The target was a YopX protein domain-containing protein from Paenibacillus.

Target sequence: MNPQYKVLFNEKVYGYVSHSDIAVTVKGGQTFEFNDCRLLQNTGFKDSEGNPIFEGDVLQSIRNNKAACLTVERSDAPEDFGFKCVHYEISALGDINHPFSEIHDMSLQFWLNDDLYQMKVVGDFWSIYQAKANKIKYNVEAVKKTWEK

Starting minibinder sequence: MEEIKEIFQKIIDSNDPKKLKEYLEELEKAMLKNGASLKKVNRIIKEVLFVYMSGDENRKESYKQIKEKAKQ

Computed backbone of the complex, before any changes:
């Protein structure tokens, strides 16, 4: 049975077990305060391997030995039916950039409706983009402090 | 048909994602005007976006191939 959520806590994603008004229980038995967590929705769609796709997942498609990645996000636009895909890039300074405008953040359904662009869940935004961006910013700041001395 | 060719030339000549957005909007309109189905338009847009997002080092040739599909 596919769970309704994943759990985001402190920039890390956990497997959902249950929640109440005050606490969230994750796989492994840990509990976190509810107000410190974000429940990441199951989109109701599956990737090319039959895995459920959740809000915050990063999907990869490979064609002709090239890869493109898209992050699944909630969308309030009626034409998106709840979810869209966003292309992010990370700068040399560790900034996470959204080079396309919102008008080209196509719906999750748009990307999933084409057999040629098989999508596979390869991780989530926090483990892929946020963690990398944080590491780059840390390294840039460490170099700046050395240079200032 | 010349509109589509001209728009793809702009896409080939540009490396600015904000300009790519403008050109894709022009491309959608031009393709619909020339009788393309919405399904075909969406497929072509998806292909152009994939070339950009994948960092394709043969970008210009890839766009030329997509242009020929769009003109069919």
């Amino acid at each position: 049975m596919n769970p309704q959520y994943k759990v985001l806590f402190n920039e890390k994603v956990y497997g959902y077990v249950s929640h109440s008004d005050i606490a969230v229980t994750v796989k492994g038995g840990q509990t976190f305060e509810f107000n410190d967590c974000r429940l990441l929705q199951n989109t109701g769609f599956k990737d090319s391997e039959g895995n459920p796709i959740f809000e915050g997942d990063v999907l990869q498609s490979i064609r002709n030995n090239k890869a493109a990645c898209l992050t699944v996000e909630r969308s309030d636009a009626p034409e998106d039916f709840g979810f869209k895909c966003v292309h992010y890039e990370i700068s040399a300074l560790g900034d996470i950039n959204h080079p396309f405008s919102e008008i080209h953040d196509m719906s999750l359904q748009f990307w999933l409706n084409d057999d040629l662009y098989q999508m596979k869940v390869v991780g989530d935004f926090w483990s892929i983009y946020q963690a990398k961006a944080n590491k780059i910013k840390y390294n840039v700041e460490a170099v700046k402090k050395t240079w200032e001395k | 048909m010349e509109e589509i060719k001209e728009i793809f030339q702009k896409i080939i000549d540009s490396n600015d994602p904000k300009k790519l957005k403008e050109y894709l909007e022009e491309l959608e309109k031009a393709m619909l005007k020339n009788g393309a189905s919405l399904k075909k338009v969406n497929r072509i847009i998806k292909e152009v976006l994939f070339v950009y997002m994948s960092g394709d080092e043969n970008r210009k040739e890839s766009y030329k191939q997509i242009k020929e599909k769009a003109k069919q």

All structures here were predicted, and every binding outcome was computed from them rather than measured.

## Trial 1

Lys19Ser + Leu24Ile + Glu25Pro + Lys46Arg improved predicted binding over the starting design. On binder helix 3, Arg46 kept the lysine's interactions: packing against the target's Phe110, Trp111, Asp114 and Tyr117, a hydrogen bond to the Phe110 backbone and a salt bridge with Asp114. Arginine's flat, charged tip suits such a mix of aromatic and acidic neighbours.

On helix 2, Ile24 and Pro25 rested against the target's His104, which their predecessors had only grazed, while position 19 stayed out of steady contact. Binder Glu47 gained a salt bridge with target Arg63, and binder Arg43 lost contact with target Leu116. No single substitution could be credited, and all four passed into the template, the design on which subsequent trials were built.

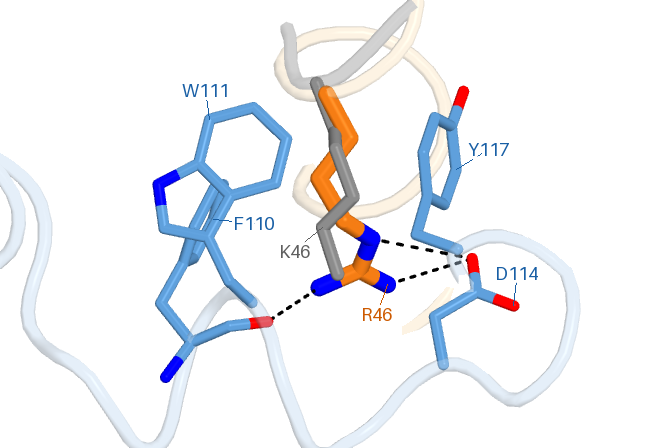
Lys46Arg beside target Phe110, Trp111, Asp114 and Tyr117, with the old side chain gray, the new one orange and target residues blue. Each close-up shows one of several predicted models, with close polar atoms joined by dashes; the text counts only contacts that most of the models share.

## Trial 2

With Lys21Gly + Glu47Gln + Met53Ala + Ser54Asn, predicted affinity fell sharply, and no reliable binding arrangement emerged. In the template, Met53 on helix 3 lay against the target's Ala68, Leu70, His87 and Trp111, a largely nonpolar patch that alanine would probably leave underfilled. Glycine would also remove Lys21's side-chain packing on target Ile103 and His104 and could loosen helix 2. The template was kept.

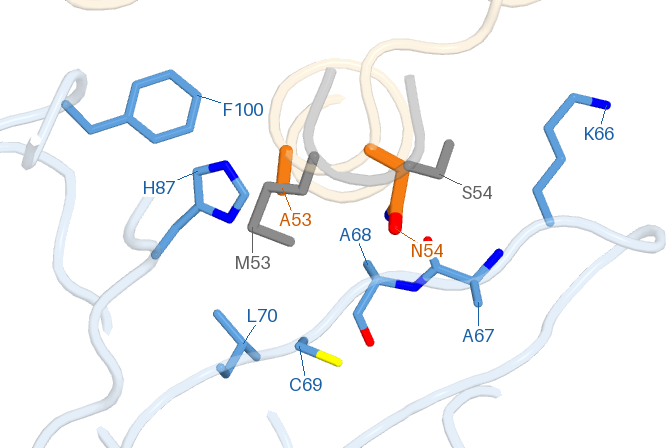
Met53Ala + Ser54Asn overlaid on the template's pose, near target Lys66, Ala68, Leu70 and His87.

## Trial 3

Ile24Thr + Arg46Gln + Glu47Asp underperformed badly in silico and was dropped. The variant could not be placed with confidence, so any explanation rested on the template's contacts. Glutamine can donate hydrogen bonds but lacks the charge with which Arg46 paired with target Asp114. Aspartate might fall short of target Arg63, and threonine offered target His104 less nonpolar surface than isoleucine.

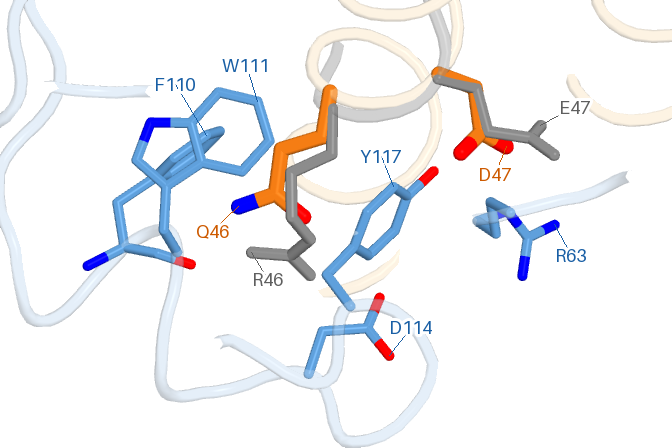
Arg46Gln + Glu47Asp overlaid on the template's pose, near target Arg63, Phe110 and Asp114.

## Trial 4

Predicted binding was greatly reduced by Lys21His + Arg43Ser + Phe50Gln, which left the pose uncertain and was discarded. Phe50, on helix 3, had covered the target's strand residues Ser61, Arg63, Lys66, Ala67 and Ala68, along with Tyr117. A ring can lie against both alanines and the carbon stems of charged residues, and polar glutamine was probably a poor replacement. Arg43 had only brushed target Asp114, though the loss of Lys21 may have contributed.

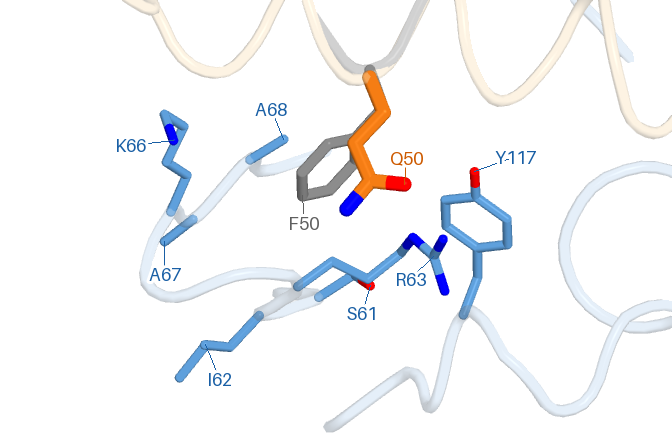
Phe50Gln overlaid on the template's pose, among target Ser61, Arg63, Lys66, Ala68 and Tyr117.

## Trial 5

Arg43Asn + Phe50Trp + Tyr52Phe left predicted binding essentially unchanged, so the template stood. Trp50 preserved the phenylalanine's contacts and also reached target Ile62, suggesting room for a larger ring. Phe52, lacking a hydroxyl, gave up the hydrogen bond to target Glu89 but stayed on Phe100 and added Pro99. Asn43 remained peripheral.

Binder Glu47 lost its salt bridge with target Arg63, and binder Met53 its contact with target Ala68. Either these lost interactions mattered little or the new packing offset them.

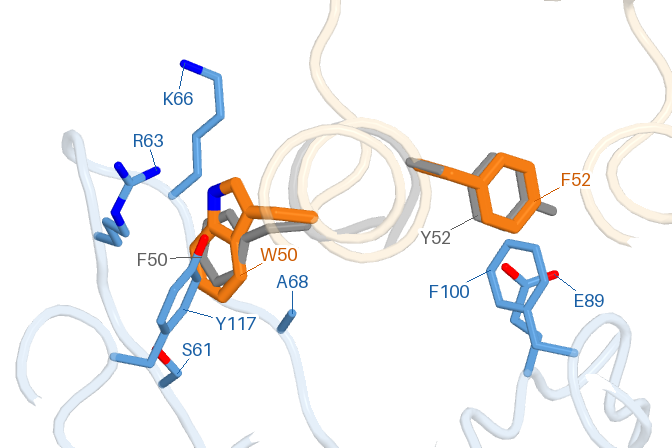
Phe50Trp + Tyr52Phe with target Arg63, Lys66, Glu89, Phe100 and Tyr117.

## Trial 6

Arg46Gln + Leu49Lys + Asp56Tyr caused a steep fall in predicted affinity and was set aside without a trustworthy pose. Leu49, on helix 3, had nestled against the target's Phe100, Met106 and Trp111, where burying a lysine's charge would probably be costly. The other substitutions removed the charges behind two salt bridges, from Arg46 to target Asp114 and from the binder's loop residue Asp56 to target Lys66.

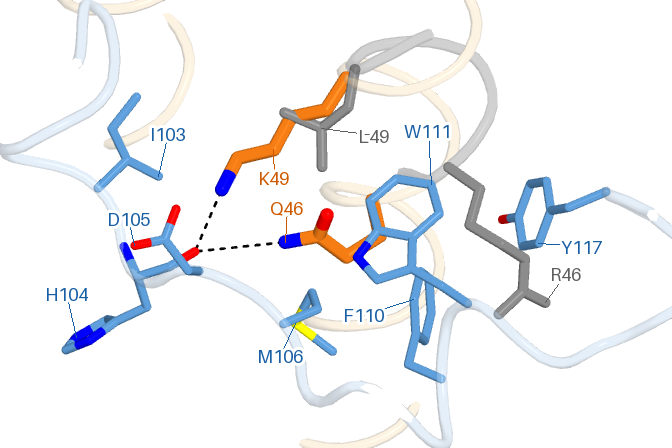
Arg46Gln + Leu49Lys with target His104, Met106, Phe110 and Trp111.

## Trial 7

Pro17Ala + Lys21Ser + Phe50Asp was expected to hurt binding severely, and the template remained. No convincing complex was modelled. Although the target's Arg63 and Lys66 might seem to invite an acid at binder position 50, aspartate could not reproduce the ring's broad packing. Serine also shortened the side chain facing target Ile103 and His104, whereas Pro17 had no steady contact to lose.

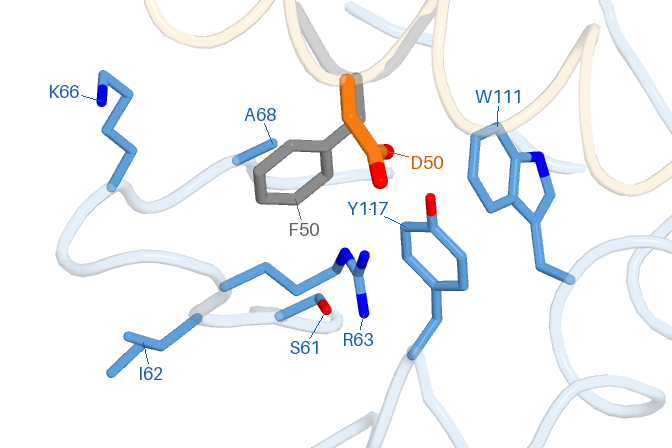
Phe50Asp overlaid on the template's pose, near target Arg63, Lys66, Ala68 and Tyr117.

## Trial 8

The variant Arg46Asp + Glu47Phe + Phe50Ala fell far below the template in silico and was not kept. Its placement was unreliable, but the likely problems were easy to see. Asp46 would face target Asp114 with a like charge, and Ala50 would vacate most of the ring's space. Phe47 could not form a salt bridge with target Arg63, and a ring at that point on the helix evidently did not compensate.

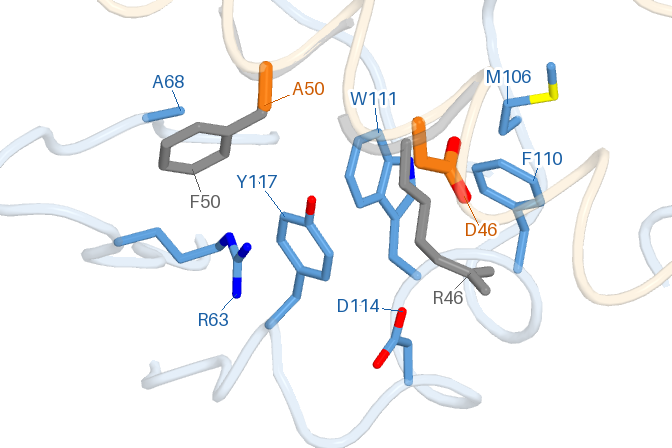
Phe50Ala + Arg46Asp overlaid on the template's pose, near target Arg63, Ala68, Trp111 and Asp114.

## Trial 9

Predicted affinity dropped heavily with Pro17Leu + Leu20Gln + Glu47Met + Tyr52Leu, which gave no dependable pose and was abandoned. Leu20 on helix 2 and Tyr52 on helix 3 had both leaned on the target's loop residue Phe100. Trial 5 had tolerated losing the Tyr52 hydrogen bond and the Glu47 salt bridge, so poorer nonpolar packing around target Phe100 seemed the likelier cause.

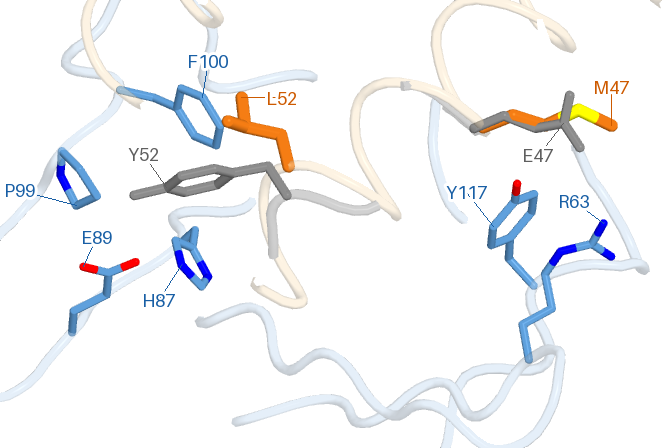
Tyr52Leu + Glu47Met overlaid on the template's pose, near target Arg63, Glu89 and Phe100.

## Trial 10

Asn42Tyr + Ile45Lys + Glu47Ala + Ser54Met, all on helix 3, strongly reduced predicted binding and was not adopted. Asn42 and Ile45 had packed against the target's Phe110, and Ser54 against its Lys66. Tyrosine and methionine may have crowded these spots, while lysine put a charge in place of a nonpolar contact. With the pose unresolved, these possibilities could not be separated.

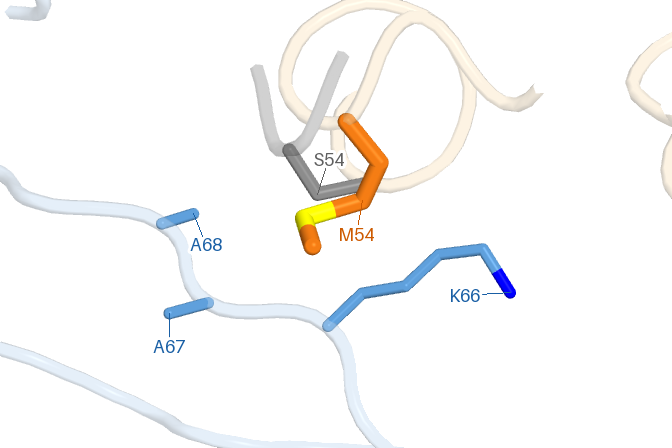
Ser54Met overlaid on the template's pose, beside target Lys66, Ala67 and Ala68.

## Trial 11

Ile24Ser + Phe50Trp + Met53Tyr underperformed the template by a wide margin in silico, with no credible pose, and was discarded. Because Trp50 had been tolerated in trial 5, suspicion fell on its companions or on the combination. Serine would lessen the packing on target His104. A rigid tyrosine might not fit among target Leu70, His87 and Trp111 as flexible methionine had, especially one helical turn from a tryptophan.

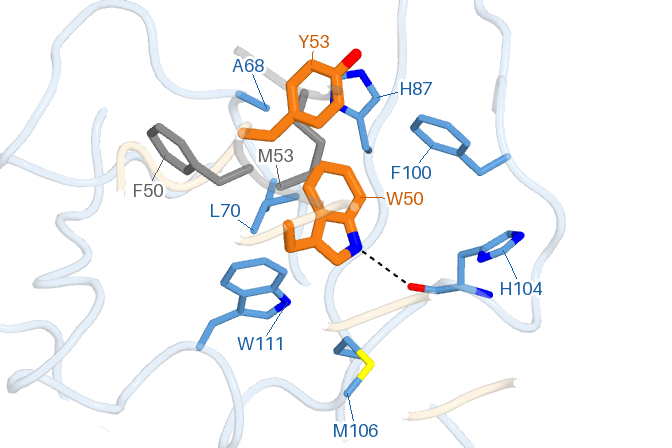
Phe50Trp + Met53Tyr with target Ala68, Leu70, His87 and Trp111.

## Trial 12

After Asn42Asp + Phe50Leu + Asp56Asn, predicted binding was much weaker and the binder's position doubtful, so the template was retained. Leucine is hydrophobic but lacks the flat face that Phe50 spread across the target's strands, hinting that shape mattered there. Asn56 also forfeited the charge pairing with target Lys66, and Asp42 brought a charge next to target Phe110.

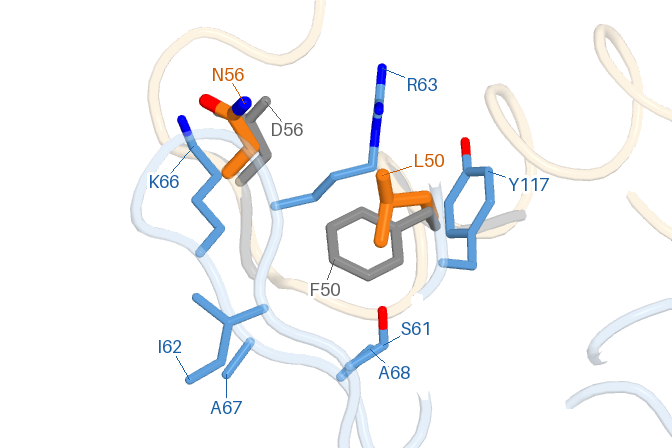
Phe50Leu + Asp56Asn overlaid on the template's pose, near target Arg63, Lys66, Ala68 and Tyr117.

## Trial 13

Leu20Phe + Arg46Leu + Tyr52Val + Met53Leu lowered predicted affinity drastically and went no further. The complex could not be modelled with confidence. Leu46 could make neither the salt bridge to target Asp114 nor the side-chain hydrogen bond to the target's Phe110 backbone. The other substitutions reshaped the surface facing target Phe100 and Trp111, so extra hydrophobicity apparently could not make up for lost fit and polar partners.

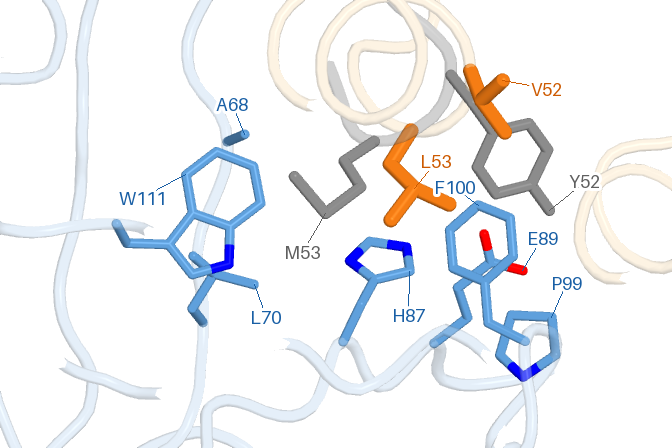
Met53Leu + Tyr52Val overlaid on the template's pose, near target Leu70, Glu89, Phe100 and Trp111.

## Trial 14

Lys21Tyr + Arg43Lys + Arg46Leu + Leu49Glu was expected to hurt considerably, and it was dropped with its pose undetermined. The pattern on helix 3 was inverted: position 46 became nonpolar opposite target Asp114, while position 49 became charged opposite target Phe100, Met106 and Trp111. Either mismatch could have outweighed the conservative change at position 43, and tyrosine's effect at 21 remained unknown.

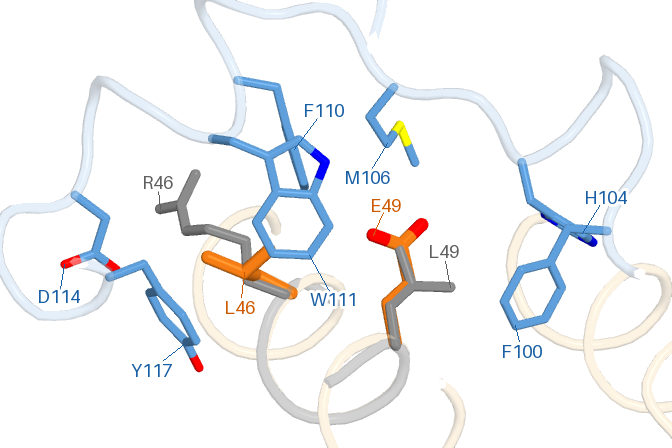
Arg46Leu + Leu49Glu overlaid on the template's pose, near target Phe100, Met106, Trp111 and Asp114.

## Trial 15

With Lys21Phe + Glu47Arg + Leu49Phe, predicted binding was markedly reduced, and the template stayed in place. No well-supported pose was found. Arg47 would turn an attraction to target Arg63 into a repulsion. Phenylalanine kept position 49 nonpolar but may have been too bulky between target Phe100 and Trp111, and a ring at 21 may have fitted target Ile103 and His104 less well than lysine.

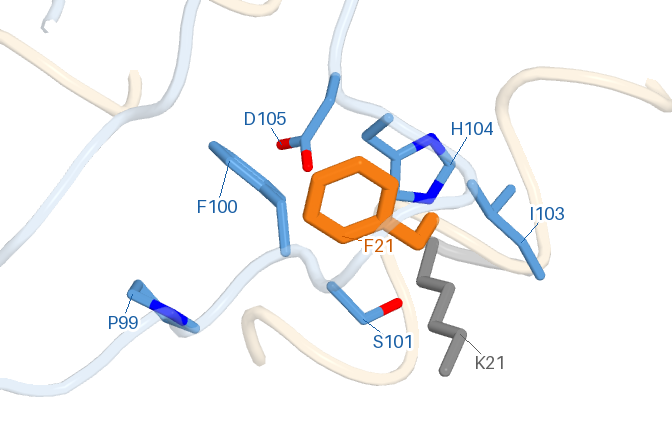
Lys21Phe overlaid on the template's pose, near target Phe100, Ile103 and His104.

## Trial 16

Met1Ser + Leu38Glu + Leu49Met outperformed the template in silico and replaced it. Positions 1 and 38 had no steady target contact before or after. Met49 kept the leucine's contact with target Phe100 but exchanged Met106 and Trp111 for His104.

Nearby, binder Ile45 moved from target Phe110 to His104, binder Glu28 gained a hydrogen bond to that histidine, and binder Ile24 reached target Ile103. Flexible methionine may have let both helices settle against this target loop, although indirect effects of the other two substitutions could not be excluded.

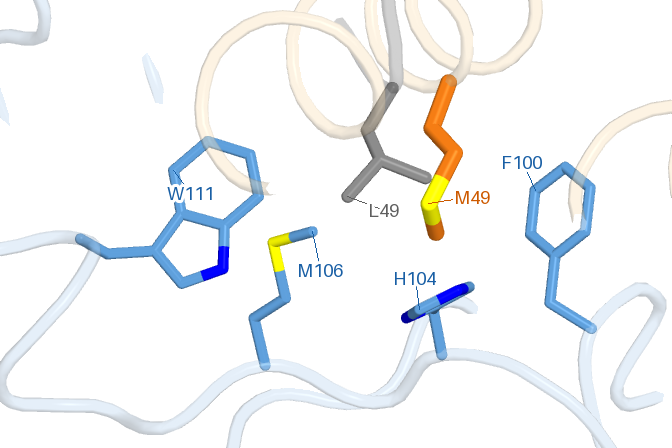
Leu49Met with target Phe100, His104, Met106 and Trp111.

## The best design and the target's preferences

The best design combined the substitutions from trials 1 and 16. It far outperformed the start in silico, with a confidently predicted interface.

Final sequence: SEEIKEIFQKIIDSNDPKSLKEYIPELEKAMLKNGASEKKVNRIIREVMFVYMSGDENRKESYKQIKEKAKQ

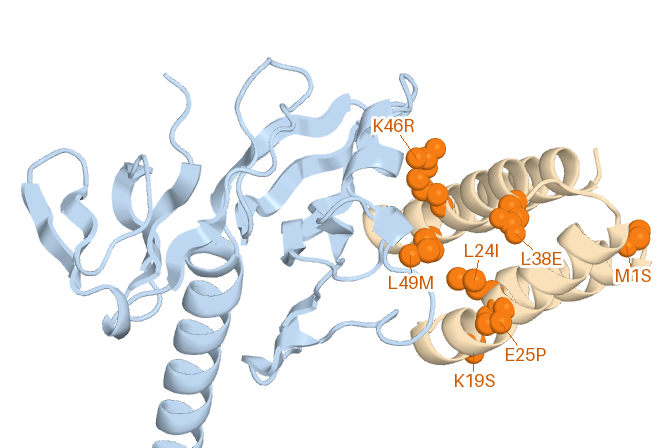
The final complex, with the target pale blue, the binder pale orange and side chains that differ from the start as orange spheres.

No substitution was tested alone, so the preferences were inferred from combinations. The predictions favored an interface carried mainly by binder helix 3. Position 46 called for a long, positive side chain, with arginine in the best design, to lie along target Phe110 and Trp111 and pair with Asp114. Position 50 suited an aromatic ring, phenylalanine or tryptophan, over the target's strands. Methionine fitted the largely nonpolar sites at 49 and 53, and a ring at 52 covered target Phe100.

Around the target loop from Pro99 to Met106, the predictions favored nonpolar binder residues at 20, 24 and 45, lysine at 21, and Glu28 as a partner for target His104. Acids at binder positions 47 and 56 complemented target Arg63 and Lys66, although the salt bridge from 47 appeared dispensable.

The changes to avoid, on these predictions, were removing the positive charge at 46, losing the ring at 50 or 52, putting a charge at 45 or 49, making 20 or 24 polar, and shrinking or stiffening the side chain at 53.